Target, a blue light sensor protein from Chlorobiales: MGLYRLVYYSVASDTLSLEDVKEISRKASLNNAKRAISGALLFCEGKFLQTLEGGIHEVNYTLSRIMQDPRHKDIKLLEFKRVAKRMFRGWDMSLVFFATAREFQAEYSKYSAVREFDPLAMEPESCIELLHELIEKSRRNPLTMSAA

Starting minibinder, 69 residues: MDYSKYLSASDPGDPEQRERLKNVLEELLKEFPDVGQLFQLANFRSPKSFKIFLKNAEEVLEELRKERQ

Co-folded model of the target and the binder:
């Protein structure tokens, strides 16, 4: 079986609380460990940007479960491809949470001409690189986890 | 299938590229429906992302066919 990566964007439900975001991250970590899925989840400006890496069946199953989750609306698939190796490590879902894109402007401005957080206007490869940079930064500086 | 709802107003696709996308999505839905249903969520705003997605979708179909054998 090959290794696959997908990237998707979604809009958070209007009723989403901070506790809902924490629970999404906790459940994702448990499920990812069981299914050998790695990835990252960014929540910013009421929007989710997520990447998942794993076997084709496990990645499909996981996204299909997300499609059933009322906390995710307007799910858009930005990329789905076979990859030679994982970019994200570990079996847990790494969560990065920002109120606005200004909080990571140095990283975001490399990939976007606009201030608003708009993954649909970014290249999928840029979404992956942004997620990777933010996860690496958050491991060295846990300020992004203070909302947890 | 009407693929116009999967292509944004910024879709660069010439008729040949649009036909290729239609064909790969139809084959995925037919042969690998759980994967095909996810590809129906595709949305594009740039010519580059459309071409990349099309190439990747064709490669996924090819790999799934090889693994089935």

The site spans a target helix bearing Ile56, Asn60, Leu63 and Met67 and the neighbouring strand from Lys76 to Arg82, with Tyr4 and Leu120 at its margins. The binder meets it with its third and fourth helices and the loop between them. All structures and outcomes here are computed, with each change judged by a prediction of the interface and nothing measured. Each variant is built on, and compared with, the best design so far, which I call the baseline.

The first variant, p.Phe39Tyr/p.Leu41Ser, has weaker predicted binding. In the binder's third helix, Phe39 rests against target Phe80, while Leu41 lies on target Met67 and makes a backbone hydrogen bond with Leu77. The variant cannot be placed reliably. Both substitutions bring a hydroxyl to a nonpolar contact, and either could be responsible.

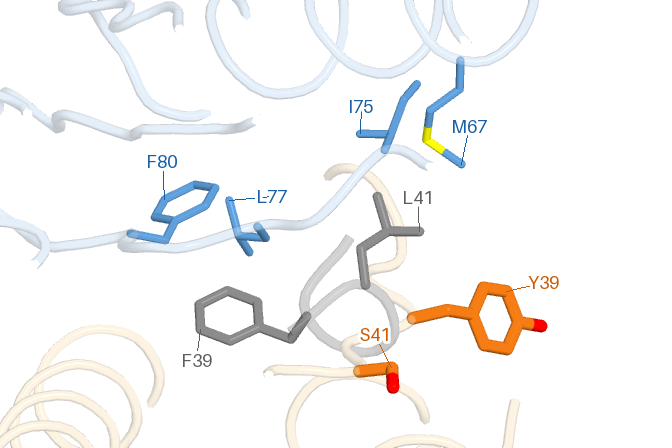
The p.Phe39Tyr/p.Leu41Ser variant laid onto the baseline pose near target Met67, Leu77 and Phe80, with old side chains gray, new ones orange and target residues blue. Here and below, any dashes link polar atoms that lie close in one sampled model; the discussion ignores those that don't recur across predictions.

With p.Ala42Ile alone, predicted binding is weaker. Binder Ala42, in the loop, only grazes target Leu77, and the isoleucine version has no dependable placement. A β-branched side chain may suit the loop's conformation poorly.

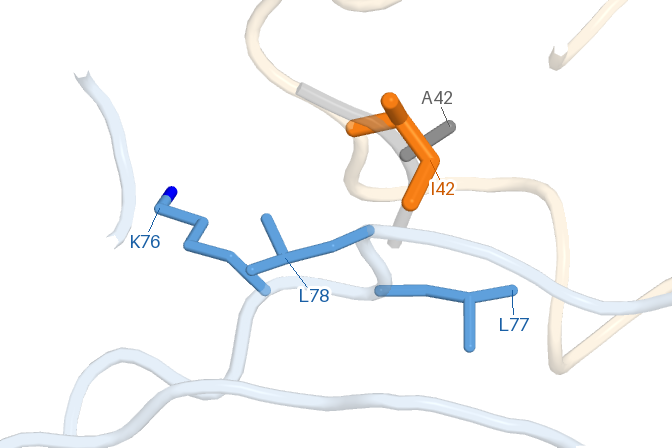
The p.Ala42Ile substitution laid onto the baseline pose beside target Lys76, Leu77 and Leu78.

For p.Val35Ser/p.Arg45Phe, the prediction is weaker binding. Binder Val35 in the third helix contacts target Ile56, and the loop's Arg45 lies against target Leu120. Serine gives up nonpolar surface and phenylalanine replaces a flexible chain with a rigid ring, but the new pose is too uncertain to show which matters.

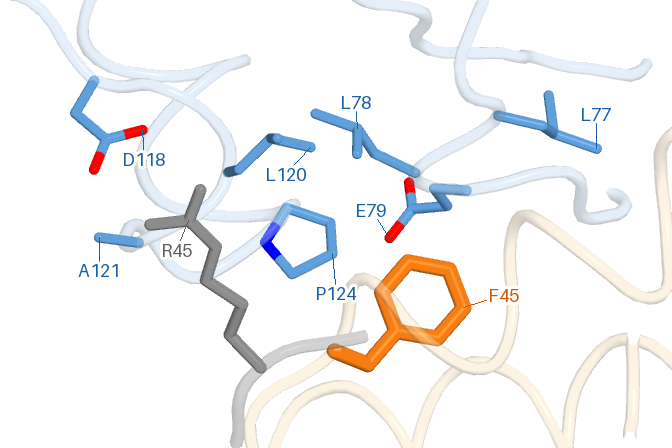
The p.Arg45Phe substitution laid onto the baseline pose near target Asp118, Leu120 and Ala121.

The p.Val35Asp/p.Phe39Met pair weakens predicted binding. It puts a charge where the binder met target Ile56 and removes the ring that met target Phe80. Either could cost hydrophobic contact, though no trustworthy complex emerges to check.

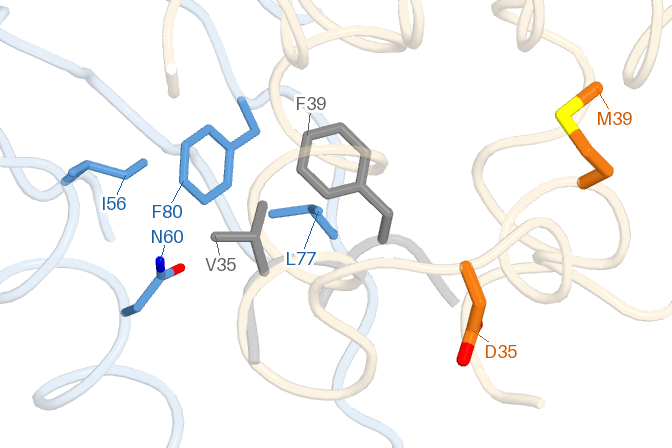
The p.Val35Asp/p.Phe39Met variant laid onto the baseline pose near target Ile56, Asn60 and Phe80.

Next, p.Arg45Val/p.Asn56Gln is predicted to bind more weakly. Valine shortens the side chain that reached target Leu120, while glutamine lengthens binder Asn56, which sits against target Lys81 from the fourth helix. The docking is unresolved, so the contacts offer no explanation.

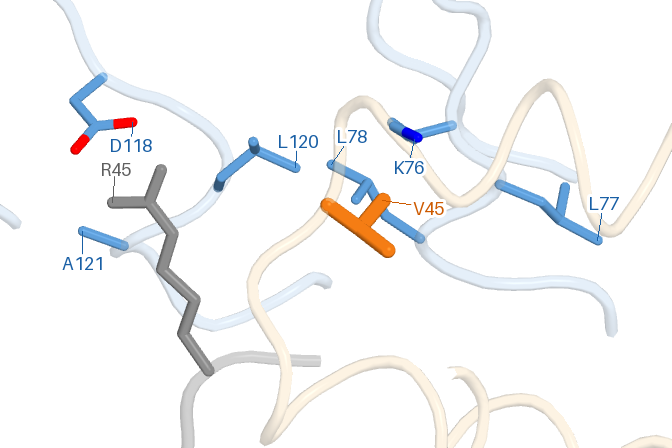
The p.Arg45Val substitution laid onto the baseline pose near target Leu77, Asp118 and Leu120.

With p.Glu63Ser, predicted binding is stronger. Binder Glu63 in the fourth helix formed a salt bridge with target Arg82, whereas serine hydrogen bonds to Arg82 and Tyr4. Binder Val60 also gains contact with target Lys81, and binder Glu67 a hydrogen bond to Tyr4. A shorter polar residue may let this helix settle better, enough to outweigh the lost ion pair. This becomes the baseline.

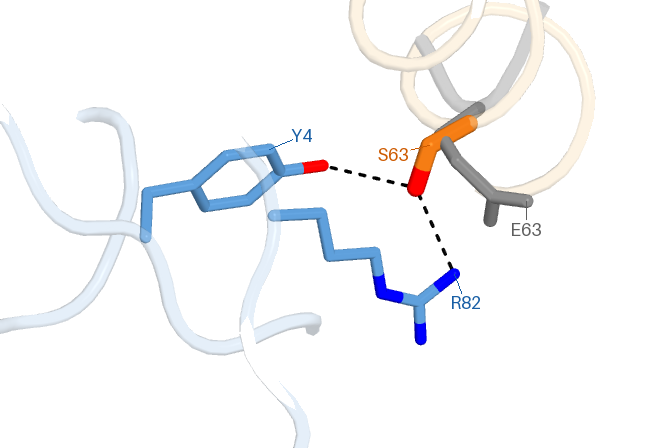
The p.Glu63Ser substitution with target Tyr4 and Arg82.

The p.Leu38Tyr/p.Asn56Trp variant has much weaker predicted binding. Binder Leu38 fits against Asn60 and Leu63 on the target helix, and binder Asn56 here hydrogen bonds to target Glu79 as well as touching Lys81. Large rings could crowd either spot, although the variant has no reliable pose to confirm it.

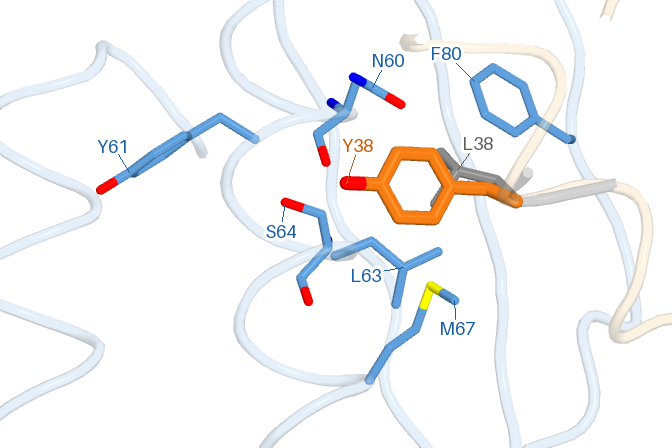
The p.Leu38Tyr substitution laid onto the baseline pose among target Asn60, Leu63, Met67 and Phe80.

For p.Pro12Leu/p.Arg45Ala, predicted binding is stronger. Binder position 12, in the first helix, has no persistent target contact with either residue. Arg45 touched target Leu120 and, in this baseline, formed a salt bridge with Asp118; alanine merely brushes Leu120, Ala121 and Met122. The adjacent binder Ser46 gains a hydrogen bond to target Glu123. Removing bulk may help the loop approach, but an indirect effect of Leu12 cannot be excluded. Both substitutions are carried forward.

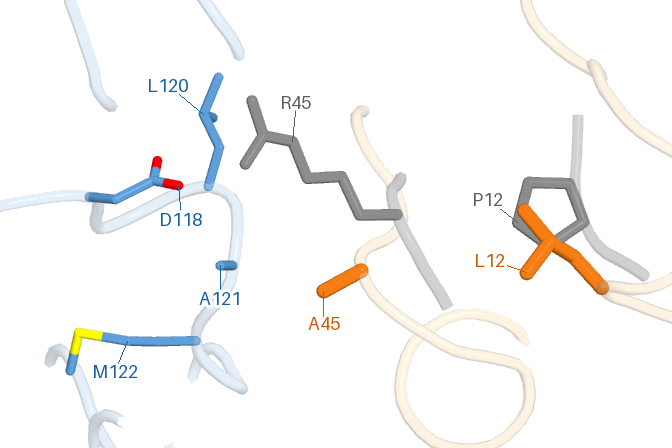
The p.Pro12Leu/p.Arg45Ala variant with target Asp118, Leu120, Ala121 and Met122.

With p.Ala45Met/p.Ser63Phe, predicted binding is far weaker. Two small binder residues grow, one beside target Leu120 to Met122 and the other against target Tyr4 and Arg82, and the placement becomes uncertain. Crowding is plausible at either position.

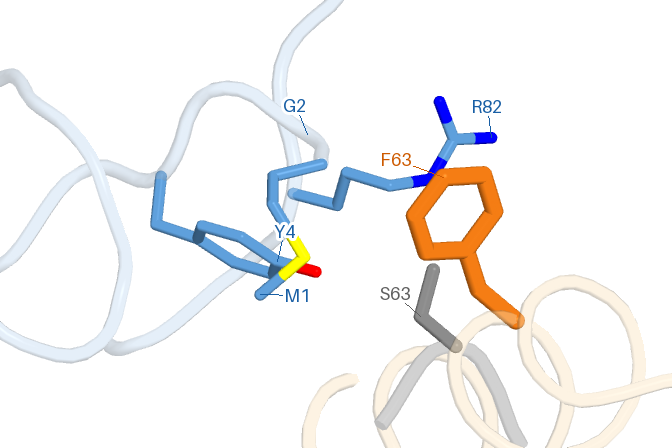
The p.Ser63Phe substitution near target Met1, Tyr4 and Arg82.

The p.Asp34Gly/p.Asn56Trp combination greatly weakens predicted binding, leaving no dependable pose. Binder Asp34 only skims target Asn60, but glycine could loosen the third helix. Tryptophan replaces the compact amide beside target Lys81. It now features in two large losses, which makes it suspect, though each had a second substitution.

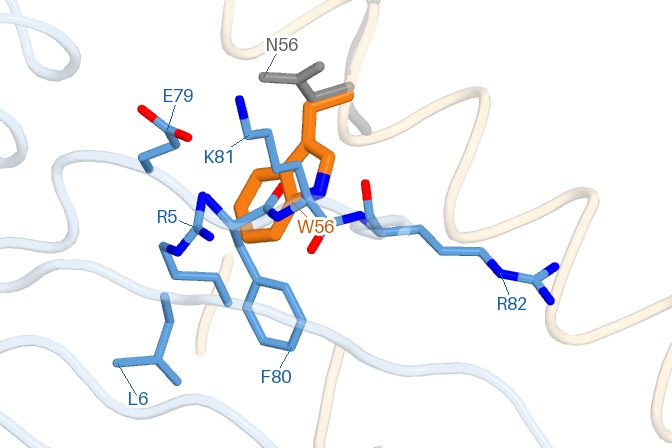
The p.Asn56Trp substitution laid onto the baseline pose near target Glu79, Phe80, Lys81 and Arg82.

On its own, p.Leu41Asp makes predicted binding much weaker. The binder leucine covered target Met67 while its backbone bonded to Leu77, and with aspartate the complex is no longer well defined. A carboxylate is probably costly to desolvate against methionine.

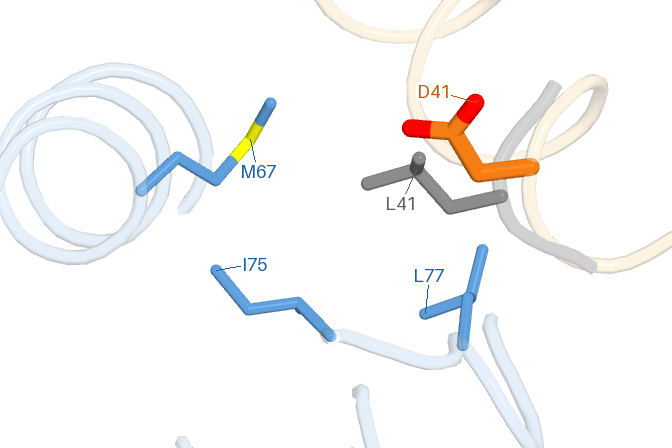
The p.Leu41Asp substitution laid onto the baseline pose near target Met67, Ile75 and Leu77.

The p.Val60Ile/p.Ser63Asp variant gives stronger predicted binding. In the binder's fourth helix, Ile60 keeps valine's contacts with target Tyr4 and Phe80 and exchanges Lys81 for Ile56. Asp63 hydrogen bonds to target Tyr4 and restores the salt bridge with Arg82 on a shorter arm than glutamate's. Binder Val35 moves from target Ile56 to Asn60, and binder Glu67 trades hydrogen bonds with target Tyr4 and the Gly2 backbone for one with His57. Fuller packing and the ion pair could each contribute, and both substitutions enter the baseline.

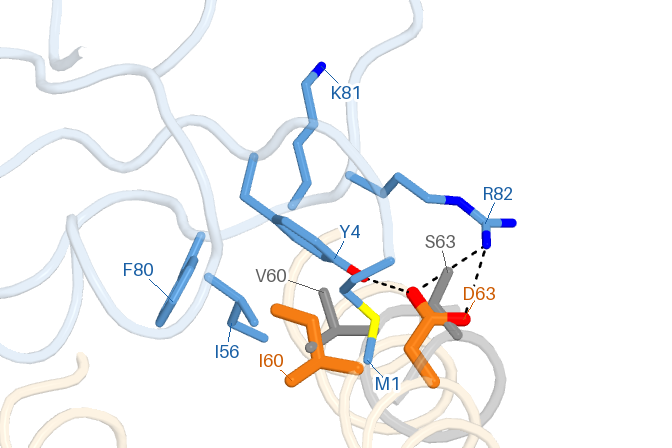
The p.Val60Ile/p.Ser63Asp variant with target Tyr4, Ile56, Phe80 and Arg82.

With p.Asn43Glu, predicted binding is weaker. Like asparagine, glutamate in this binder loop lies against target Lys76 and keeps the backbone hydrogen bond to Leu77, but no salt bridge appears. Meanwhile binder Lys5 comes close to the like-charged Lys76, and binder Ile60 loses target Ile56. These indirect changes may account for the loss.

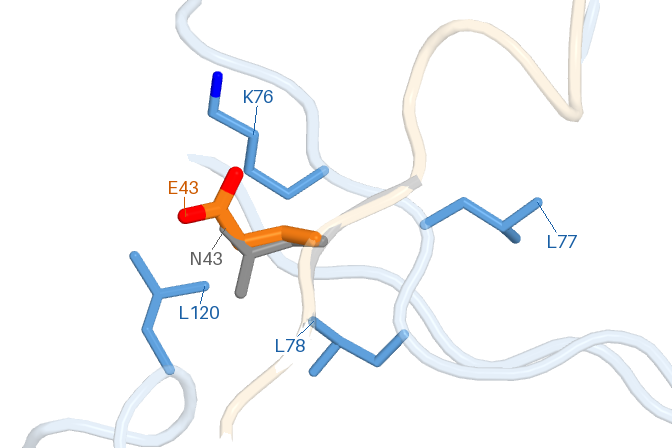
The p.Asn43Glu substitution beside target Lys76, Leu77 and Leu78.

The p.Leu41Gly substitution leaves predicted binding far weaker. Glycine hardly reaches target Met67, the backbone bond to Leu77 disappears, and the binder shifts. Its Asp34 and Val35 pick up target His57, and Val35 regains Ile56, but Ser46, Ser49 and Phe53 lose target Glu123, Pro124 and Glu79, respectively. The leucine appears to help hold the whole binder in register.

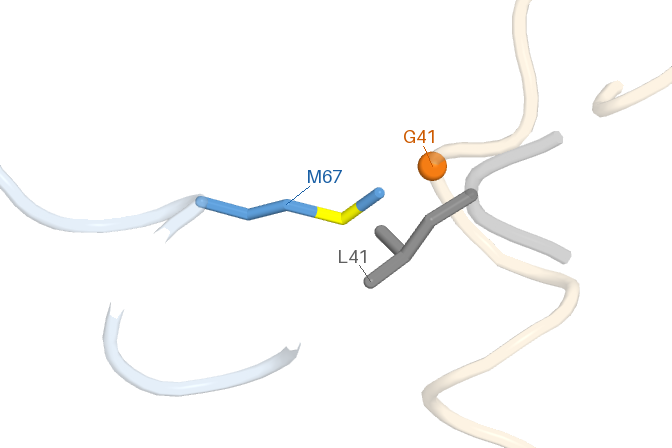
The p.Leu41Gly substitution near target Met67, with the old binder laid onto the new pose.

For p.Val35Asn/p.Leu41Phe, the prediction is much weaker binding. Binder Asn35 touches target Asn60 as valine did, and Phe41 retains target Met67 and the Leu77 backbone bond while adding Ile75. The contacts do not explain the loss, and neither substitution is isolated.

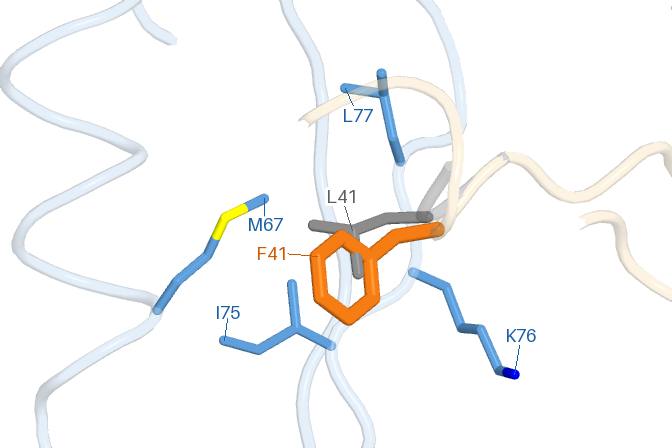
The p.Leu41Phe substitution with target Met67, Ile75 and Leu77.

Combining p.Phe39Tyr/p.Ala42Ile weakens predicted binding. Binder Tyr39 still meets target Phe80, Ile42 still only grazes target Leu77, and binder Leu41 even adds contact with Ile75 and Leu77. No cause is evident in these contacts. Since p.Ala42Ile was unfavorable alone in the starting design, the tyrosine need not be responsible.

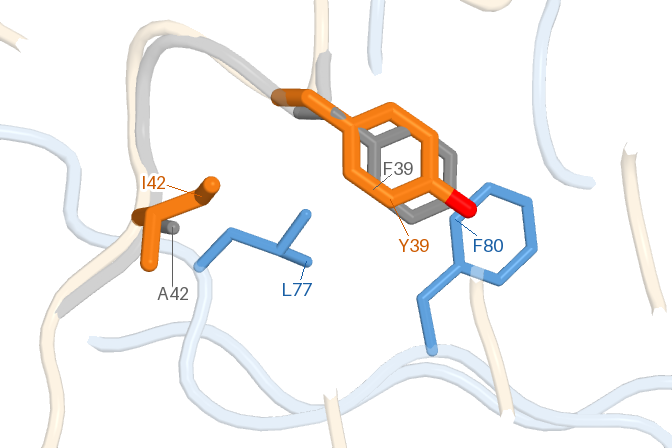
The p.Phe39Tyr/p.Ala42Ile variant with target Leu77 and Phe80.

With p.Glu27Gln, predicted binding is much weaker. This position in the binder's second helix makes no lasting target contact before or after, yet binder Phe53 loses target Glu79. That hardly explains so large an effect; the charge may matter within the binder's own fold.

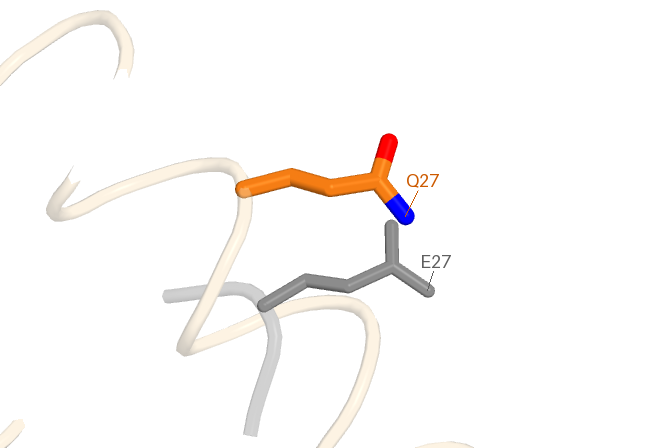
The p.Glu27Gln substitution, with no target residue close enough to be drawn.

The best design overall is p.Pro12Leu/p.Arg45Ala/p.Val60Ile/p.Glu63Asp relative to the start, with far stronger predicted binding and a confidently modelled interface.

Its sequence: MDYSKYLSASDLGDPEQRERLKNVLEELLKEFPDVGQLFQLANFASPKSFKIFLKNAEEILEDLRKERQ

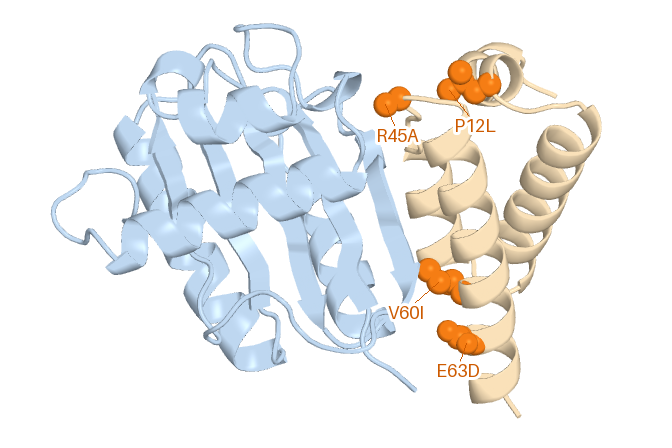
The whole final complex, with the target pale blue, the binder pale orange and side chains that differ from the start as orange spheres.

The predictions favor a binder with a hydrophobic core of contacts: its Leu38 on target Asn60, Leu63 and Met67, Phe39 on Phe80, Phe53 along Leu77 to Glu79, Ile60 on Tyr4, Ile56 and Phe80, and Leu64 on Ile56. The clearest evidence is for binder Leu41, which covers target Met67 and, like Asn43, bonds to the Leu77 backbone. Around this core they favor a short polar residue at binder position 63, with aspartate engaging target Tyr4 and Arg82, and small side chains at 42 and 45, with Ser46 reaching target Glu123.

The predictions disfavor aspartate or glycine at binder position 41, isoleucine at 42, glutamate at 43 and glutamine in place of the distant Glu27. On the less certain evidence of paired substitutions, they also argue against polar residues at 35 and large rings at 38, 45, 56 and 63.